# Mutations in a minibinder against a Thiomonas ABC transporter ATPase

Target sequence, from the ATPase component of a Thiomonas ABC-type transport system: MIDAQQLHIRYGHEEIVKGVQLRLAPGETLALLGPNGCGKTTLLKALCAIHAPHAGSVQVDGQDLFTLSAPERARRIAYVPQQHRLVFAYSVIDVVMMGRLASRGLIARPAADDFAAVHAILHRLGLQGLATRSYAALSGGQRQQVLIARALAQDAPYLLLDEPASSLDFGNQLRLLELLAQLRDDGRAVLFTTHHPDHAFVVASRVILMQAGRFIAQGSPAQCIDRDQLARLYGLAPDHLERTLLAPHWSTHRAMG

Starting minibinder, 89 residues: MSELSEEVKEKADELFSAFGGSYDDEVERALSKYGIPEDDKEKALVKRLEEILEKFEENLKEEEDDDDKKWDSLLLKNIKQILAEIEKQ

This is the structural model for those sequences.
Amino acid sequence: MIDAQQLHIRYGHEEIVKGVQLRLAPGETLALLGPNGCGKTTLLKALCAIHAPHAGSVQVDGQDLFTLSAPERARRIAYVPQQHRLVFAYSVIDVVMMGRLASRGLIARPAADDFAAVHAILHRLGLQGLATRSYAALSGGQRQQVLIARALAQDAPYLLLDEPASSLDFGNQLRLLELLAQLRDDGRAVLFTTHHPDHAFVVASRVILMQAGRFIAQGSPAQCIDRDQLARLYGLAPDHLERTLLAPHWSTHRAMG
Amino acid sequence: MSELSEEVKEKADELFSAFGGSYDDEVERALSKYGIPEDDKEKALVKRLEEILEKFEENLKEEEDDDDKKWDSLLLKNIKQILAEIEKQ
Repeated sequence: MIDAQQLHIRYGHEEIVKGVQLRLAPGETLALLGPNGCGKTTLLKALCAIHAPHAGSVQVDGQDLFTLSAPERARRIAYVPQQHRLVFAYSVIDVVMMGRLASRGLIARPAADDFAAVHAILHRLGLQGLATRSYAALSGGQRQQVLIARALAQDAPYLLLDEPASSLDFGNQLRLLELLAQLRDDGRAVLFTTHHPDHAFVVASRVILMQAGRFIAQGSPAQCIDRDQLARLYGLAPDHLERTLLAPHWSTHRAMG
Repeated sequence: MSELSEEVKEKADELFSAFGGSYDDEVERALSKYGIPEDDKEKALVKRLEEILEKFEENLKEEEDDDDKKWDSLLLKNIKQILAEIEKQ
């Protein structure tokens, strides 16, 4: 279990995350929903030890995350960033291989079973035909899948994804949601951030609503995502949502029948 | 020189992030481990990269396997690019 208690996270003098508590259990898929700039990325980076909180604690399976070495963290948590860009020229297989080596440190070398694992992951995701391609030549959706493949190569029980659908067209969003459902069905603990309520309904077992650095609700998608909560979350008048087309599963309009 | 270019920071962050780390984390650890003043982040980064570089160069001297040499050479090339860019500023 990831267990974050009383997290306070600052950017210089500005407090971005304002005393939040979060738990991610094995086999759970948790969606962190909120508008851009509410603190989702900042929180996610703290849960990965990329940024230290200035107060509170993060434990992973009862161990303080910030006392672990980089290889020890990589055995527990895999992180998929929002940005797809890589500055070095890598082939797809090179990018995915980095996941195998993350738990063993920079001087580790690929072995035969690492190559076998990488090829198996590429095949599982339908990426085997791209193995020797330049990562930079891929579409955004393909790059997203390759970064997820790298994270899967770590073989970590916790997977944290930062806005994994934010730049994808509709078809690639559906492919991503199918992949997230597959990871859930495989028993992975998954946390993803999003500003799209529909994605939470499709794949999440639990949702947290985040606004201005705070959690304002949590529970099942059906319990947390309704007209009033969406209006509150995005600062909209409730009747504004009634006049716009929204996904039917969070509308509270009951036609007689 | 206490300021690293954003390009150098980005490259270093990518190198370290592939192994579960980050530019910020590795620099902060090096500052603490080696007693480097907080305003000399360049020295901390260089020290960390040179430490890693030495280990890869030792490995390549003893290595005969083509696949191991390819991987070590890829990472060593990337580390040398970062160090060369720091030296040029």

The site on the target includes a largely hydrophobic loop from R85 to Y90, a helical stretch carrying D94, M97, M98 and L101, and a second loop from G105 to P110. The starting binder meets it with helices 1, 3 and 4.

All structures and binding outcomes below come from computation, and none has been measured. Each mutant is made from, and compared with, the baseline, meaning the best design so far.

## Mutant 1: E14K

E14K, in binder helix 1, is far inferior by the score and is dropped. E14 lies against target L86, V87 and F88 and hydrogen-bonds to the backbone of the last two. A carboxylate can accept hydrogen bonds from backbone amides and a lysine side chain cannot, which probably explains the loss, although the mutant cannot be placed reliably on the target.

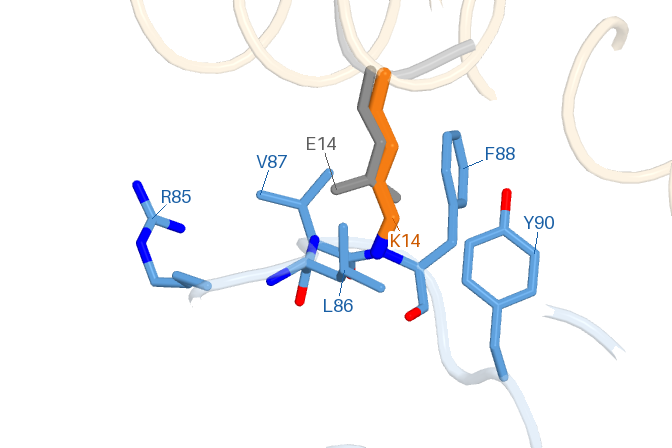
E14K laid onto the earlier design's pose near target L86, V87 and F88, with the old side chain gray, the new one orange and target residues blue. In every panel, a dashed line is a polar contact in that particular model; some don't hold up in repeat predictions, and the text doesn't count them.

## Mutant 2: D72N/L74F

The helix 4 pair D72N/L74F is also far inferior by the score. In the baseline, which stands, D72 forms a salt bridge with target R109, and L74 rests on target Y90 and D94. One mutation removes a charge and the other adds bulk, but with no dependable structure and two simultaneous changes, neither can be blamed.

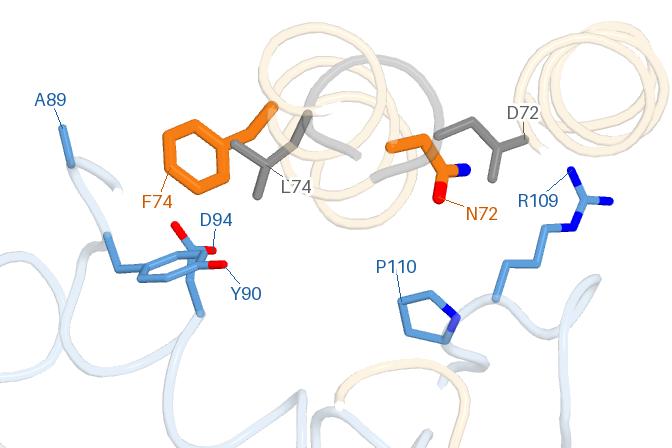
D72N/L74F with target Y90, D94 and R109.

## Mutant 3: G20L/D72A

By the score, G20L/D72A is inferior, and it is set aside. G20, in a binder loop, only grazes target A70, R73 and A102. Leucine could crowd or stiffen that loop, while alanine at 72 cannot form the salt bridge to target R109. The mutant's placement is uncertain, so the cause stays open.

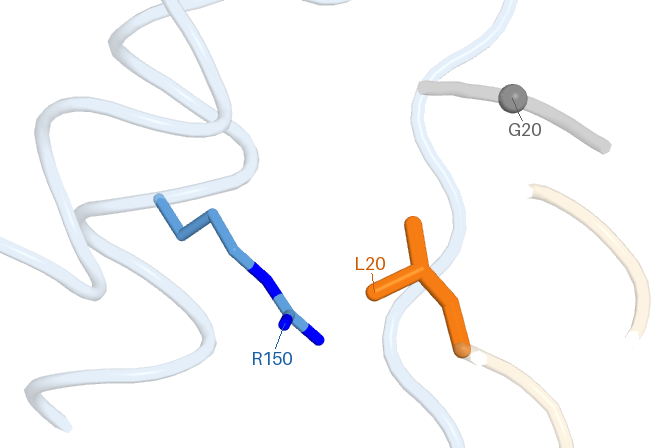
G20L laid onto the earlier design's pose, with target R150.

## Mutant 4: D25E

D25E, in binder helix 2, is superior by the score and becomes the baseline. D25 has no consistent contact with the target, whereas E25 forms a salt bridge with target R73. The charge is the same, so the gain probably comes from the reach of one extra methylene group.

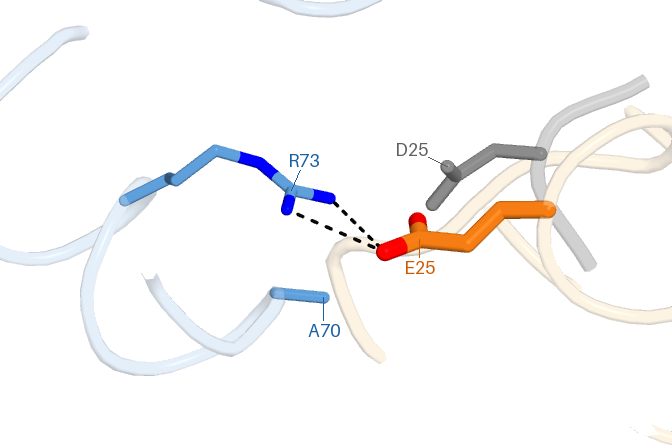
D25E with target A70 and R73.

## Mutant 5: L75F

L75F leaves the score about level and is not kept. On helix 4, L75 makes no lasting contact with the target, and the larger phenylalanine only brushes target Y90, apparently burying too little surface to matter.

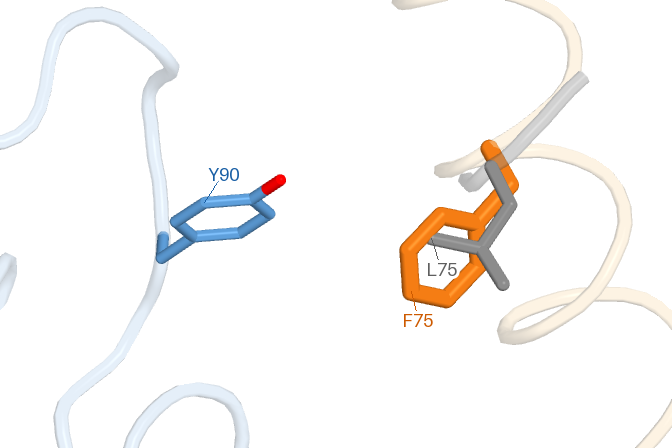
L75F with target Y90.

## Mutant 6: K11T/G20I

K11T/G20I proves far inferior by the score and is discarded. K11, on helix 1, lies along target V87 and F88, which a short threonine might cover less well. At loop position 20, branched isoleucine allows fewer backbone conformations than glycine. Either change could be costly, and there is no trustworthy model of the complex to separate them.

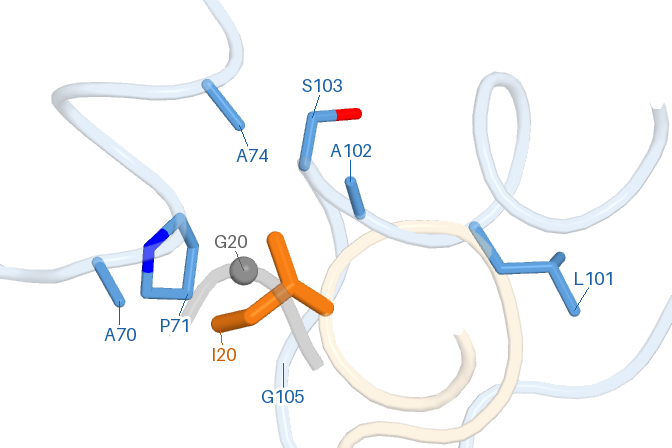
G20I laid onto the earlier design's pose, near target A70, L101 and A102.

## Mutant 7: E14K

Made again with E25 present, E14K remains far inferior by the score, and the baseline holds. Here E14 touches target Y90 as well as L86, V87 and F88, and keeps both backbone hydrogen bonds. The lysine mutant again has no reliable placement, suggesting that E25 cannot make up for the loss.

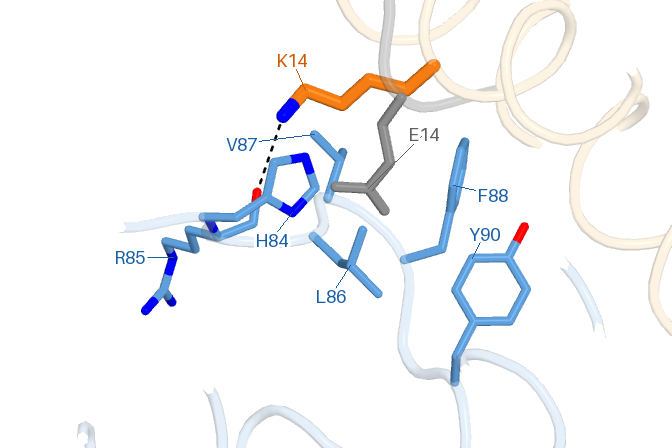
E14K with target L86, V87, F88 and Y90.

## Mutant 8: N59W/Q81I

N59W/Q81I is about equal to the baseline by the score and is not adopted. On helix 3, tryptophan keeps the contact of N59 with target R109 and adds I107. On helix 4, isoleucine meets target F88 as Q81 does. Binder F19 meanwhile loses target G105. The effects may each be small, or they may cancel.

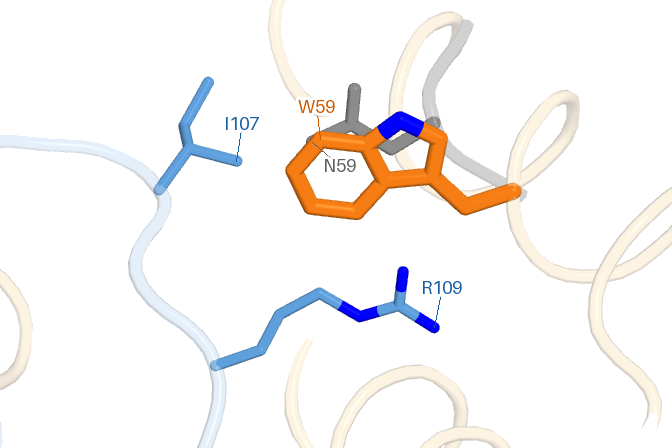
N59W with target I107 and R109.

## Mutant 9: E14N/N78D

The score rates E14N/N78D inferior, so neither mutation is kept. N14 still touches target L86 and F88, but trades the backbone hydrogen bonds at V87 and F88 for one at L86. On helix 4, D78 retains the contact with target F88 and the hydrogen bond to Y90, and now also leans on Y90. Elsewhere, binder E10 gains packing against target R85, while binder F19 and N59 lose target G105 and R109, respectively. The shorter, neutral residue at 14 is a plausible cause, but its effect is not isolated.

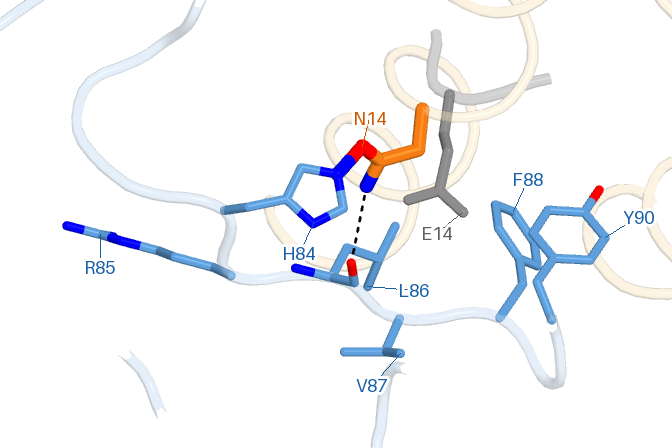
E14N with target R85, L86, V87 and F88.

## Mutant 10: E14I

E14I is inferior by the score and is rejected. Isoleucine sits against target F88, Y90 and M98, but its side chain cannot hydrogen-bond, and the binder shifts. Binder E10 moves from target V87 to L86, binder S17 hydrogen-bonds to target R150, and the backbones of binder G20 and target A102 form another hydrogen bond. Binder K11 loses target V87, and binder F19 loses target G105. The new contacts seem not to replace glutamate's hold on the loop backbone.

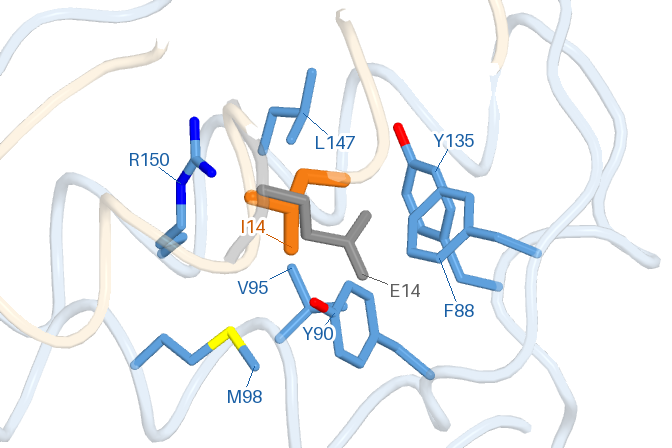
E14I with the old binder laid onto the new pose, showing target F88, Y90, M98 and R150.

## Mutant 11: D68A

D68A, on helix 4, is superior by the score and joins D25E in the baseline. D68 rests against target R109 without a salt bridge, whereas alanine only skims target P110, and binder F19 loses target G105. These contacts do not explain the gain. Alanine may help by favoring the helix, or by removing a charge that is costly to bury.

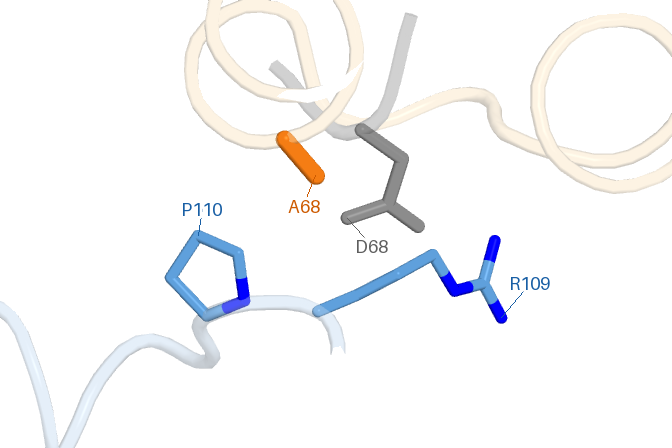
D68A with target R109 and P110.

## Mutant 12: D72F

With D72F the design is superior by the score, and the mutation is carried forward. In this baseline, D72 touches target R109 but no longer forms a salt bridge. F72 lies against the same arginine, which gains a contact with binder A68 and loses one with binder N59. An aromatic ring can cover arginine's aliphatic stem or face its flat, charged tip, which may account for the improvement.

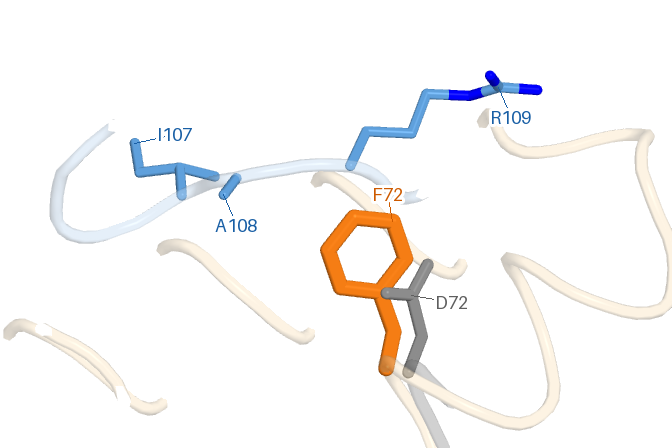
D72F with target I107, A108 and R109.

## Mutant 13: D67Y/L75F

D67Y/L75F, both on helix 4, is superior by the score and becomes the baseline. D67 touches only target F115, while Y67 also reaches M97 and P110 and hydrogen-bonds to D94. F75 lightly touches target Y90 and M98, and binder E10 loses its salt bridge to target R85. Since L75F alone changes little on an earlier baseline, tyrosine is the likelier contributor, though it is never tested alone.

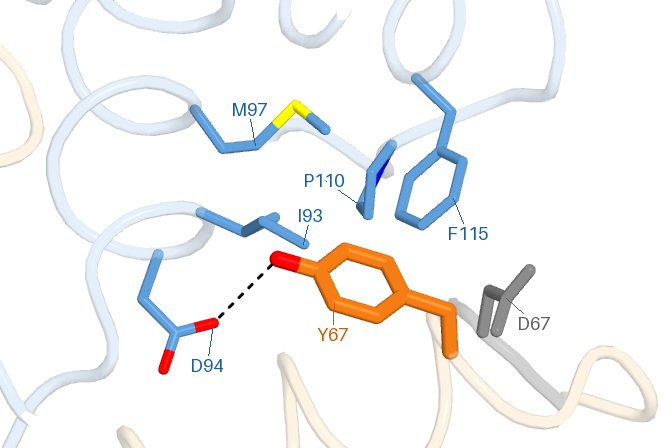
D67Y with target D94, M97, P110 and F115.

## Mutant 14: F19Y

F19Y, on helix 1, roughly ties the baseline by the score and is not retained. F19 contacts target G105 and L106, and tyrosine adds L101, I107 and A108. Binder E10 regains its salt bridge to target R85, but binder Q81 loses target F88. A broader set of contacts need not mean stronger predicted binding.

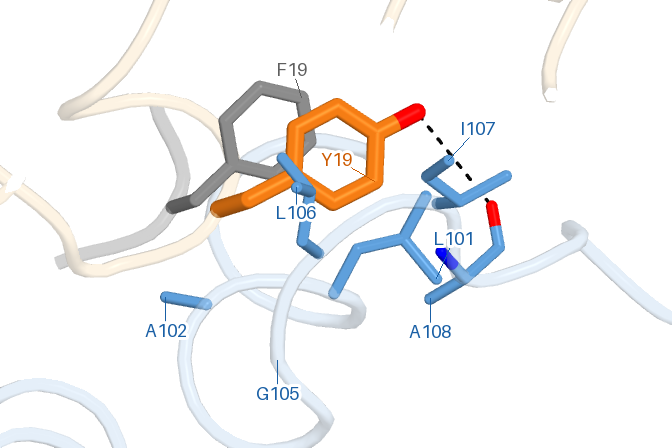
F19Y with target L101, G105, L106, I107 and A108.

## The resulting design

The best design of the series carries D25E/D67Y/D68A/D72F/L75F. It is far superior to the start by the score, and its interface is predicted with confidence.

Its sequence: MSELSEEVKEKADELFSAFGGSYDEEVERALSKYGIPEDDKEKALVKRLEEILEKFEENLKEEEDDYAKKWFSLFLKNIKQILAEIEKQ

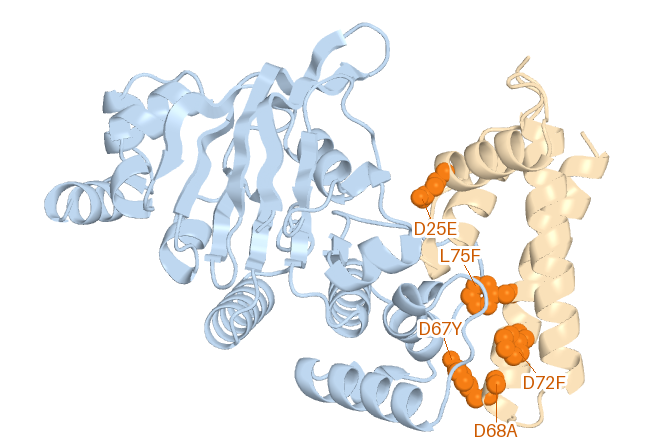
The whole final complex, with the target pale blue, the binder pale orange and side chains that differ from the start as orange spheres.

## What this target wants from a binder

At the target's first loop, the predictions favor glutamate at binder position 14, hydrogen-bonded to the backbone of V87 and F88. Binder K11, N78, Q81 and I82 surround target F88, and N78 hydrogen-bonds to target Y90.

Across the target's helical stretch and second loop, they favor aromatic and nonpolar side chains. Binder Y67 and W71 cover target M97 and P110, binder A68 and F72 meet target R109, and binder F19 and I52 rest on target L106. W71 and I52 are never varied, so their roles are inferred from contacts alone. At binder position 25, the preference is for an acid long enough to reach target R73.

The predictions argue against lysine or isoleucine at binder position 14. The pairs E14N/N78D, D72N/L74F, G20L/D72A and K11T/G20I are also disfavored, so keeping G20 is prudent, though its own contribution is unresolved. Finally, avoid assuming that a target arginine always calls for an acid: beside R109, binder E63 keeps a salt bridge, but nonpolar residues are favored over aspartate at 68 and 72.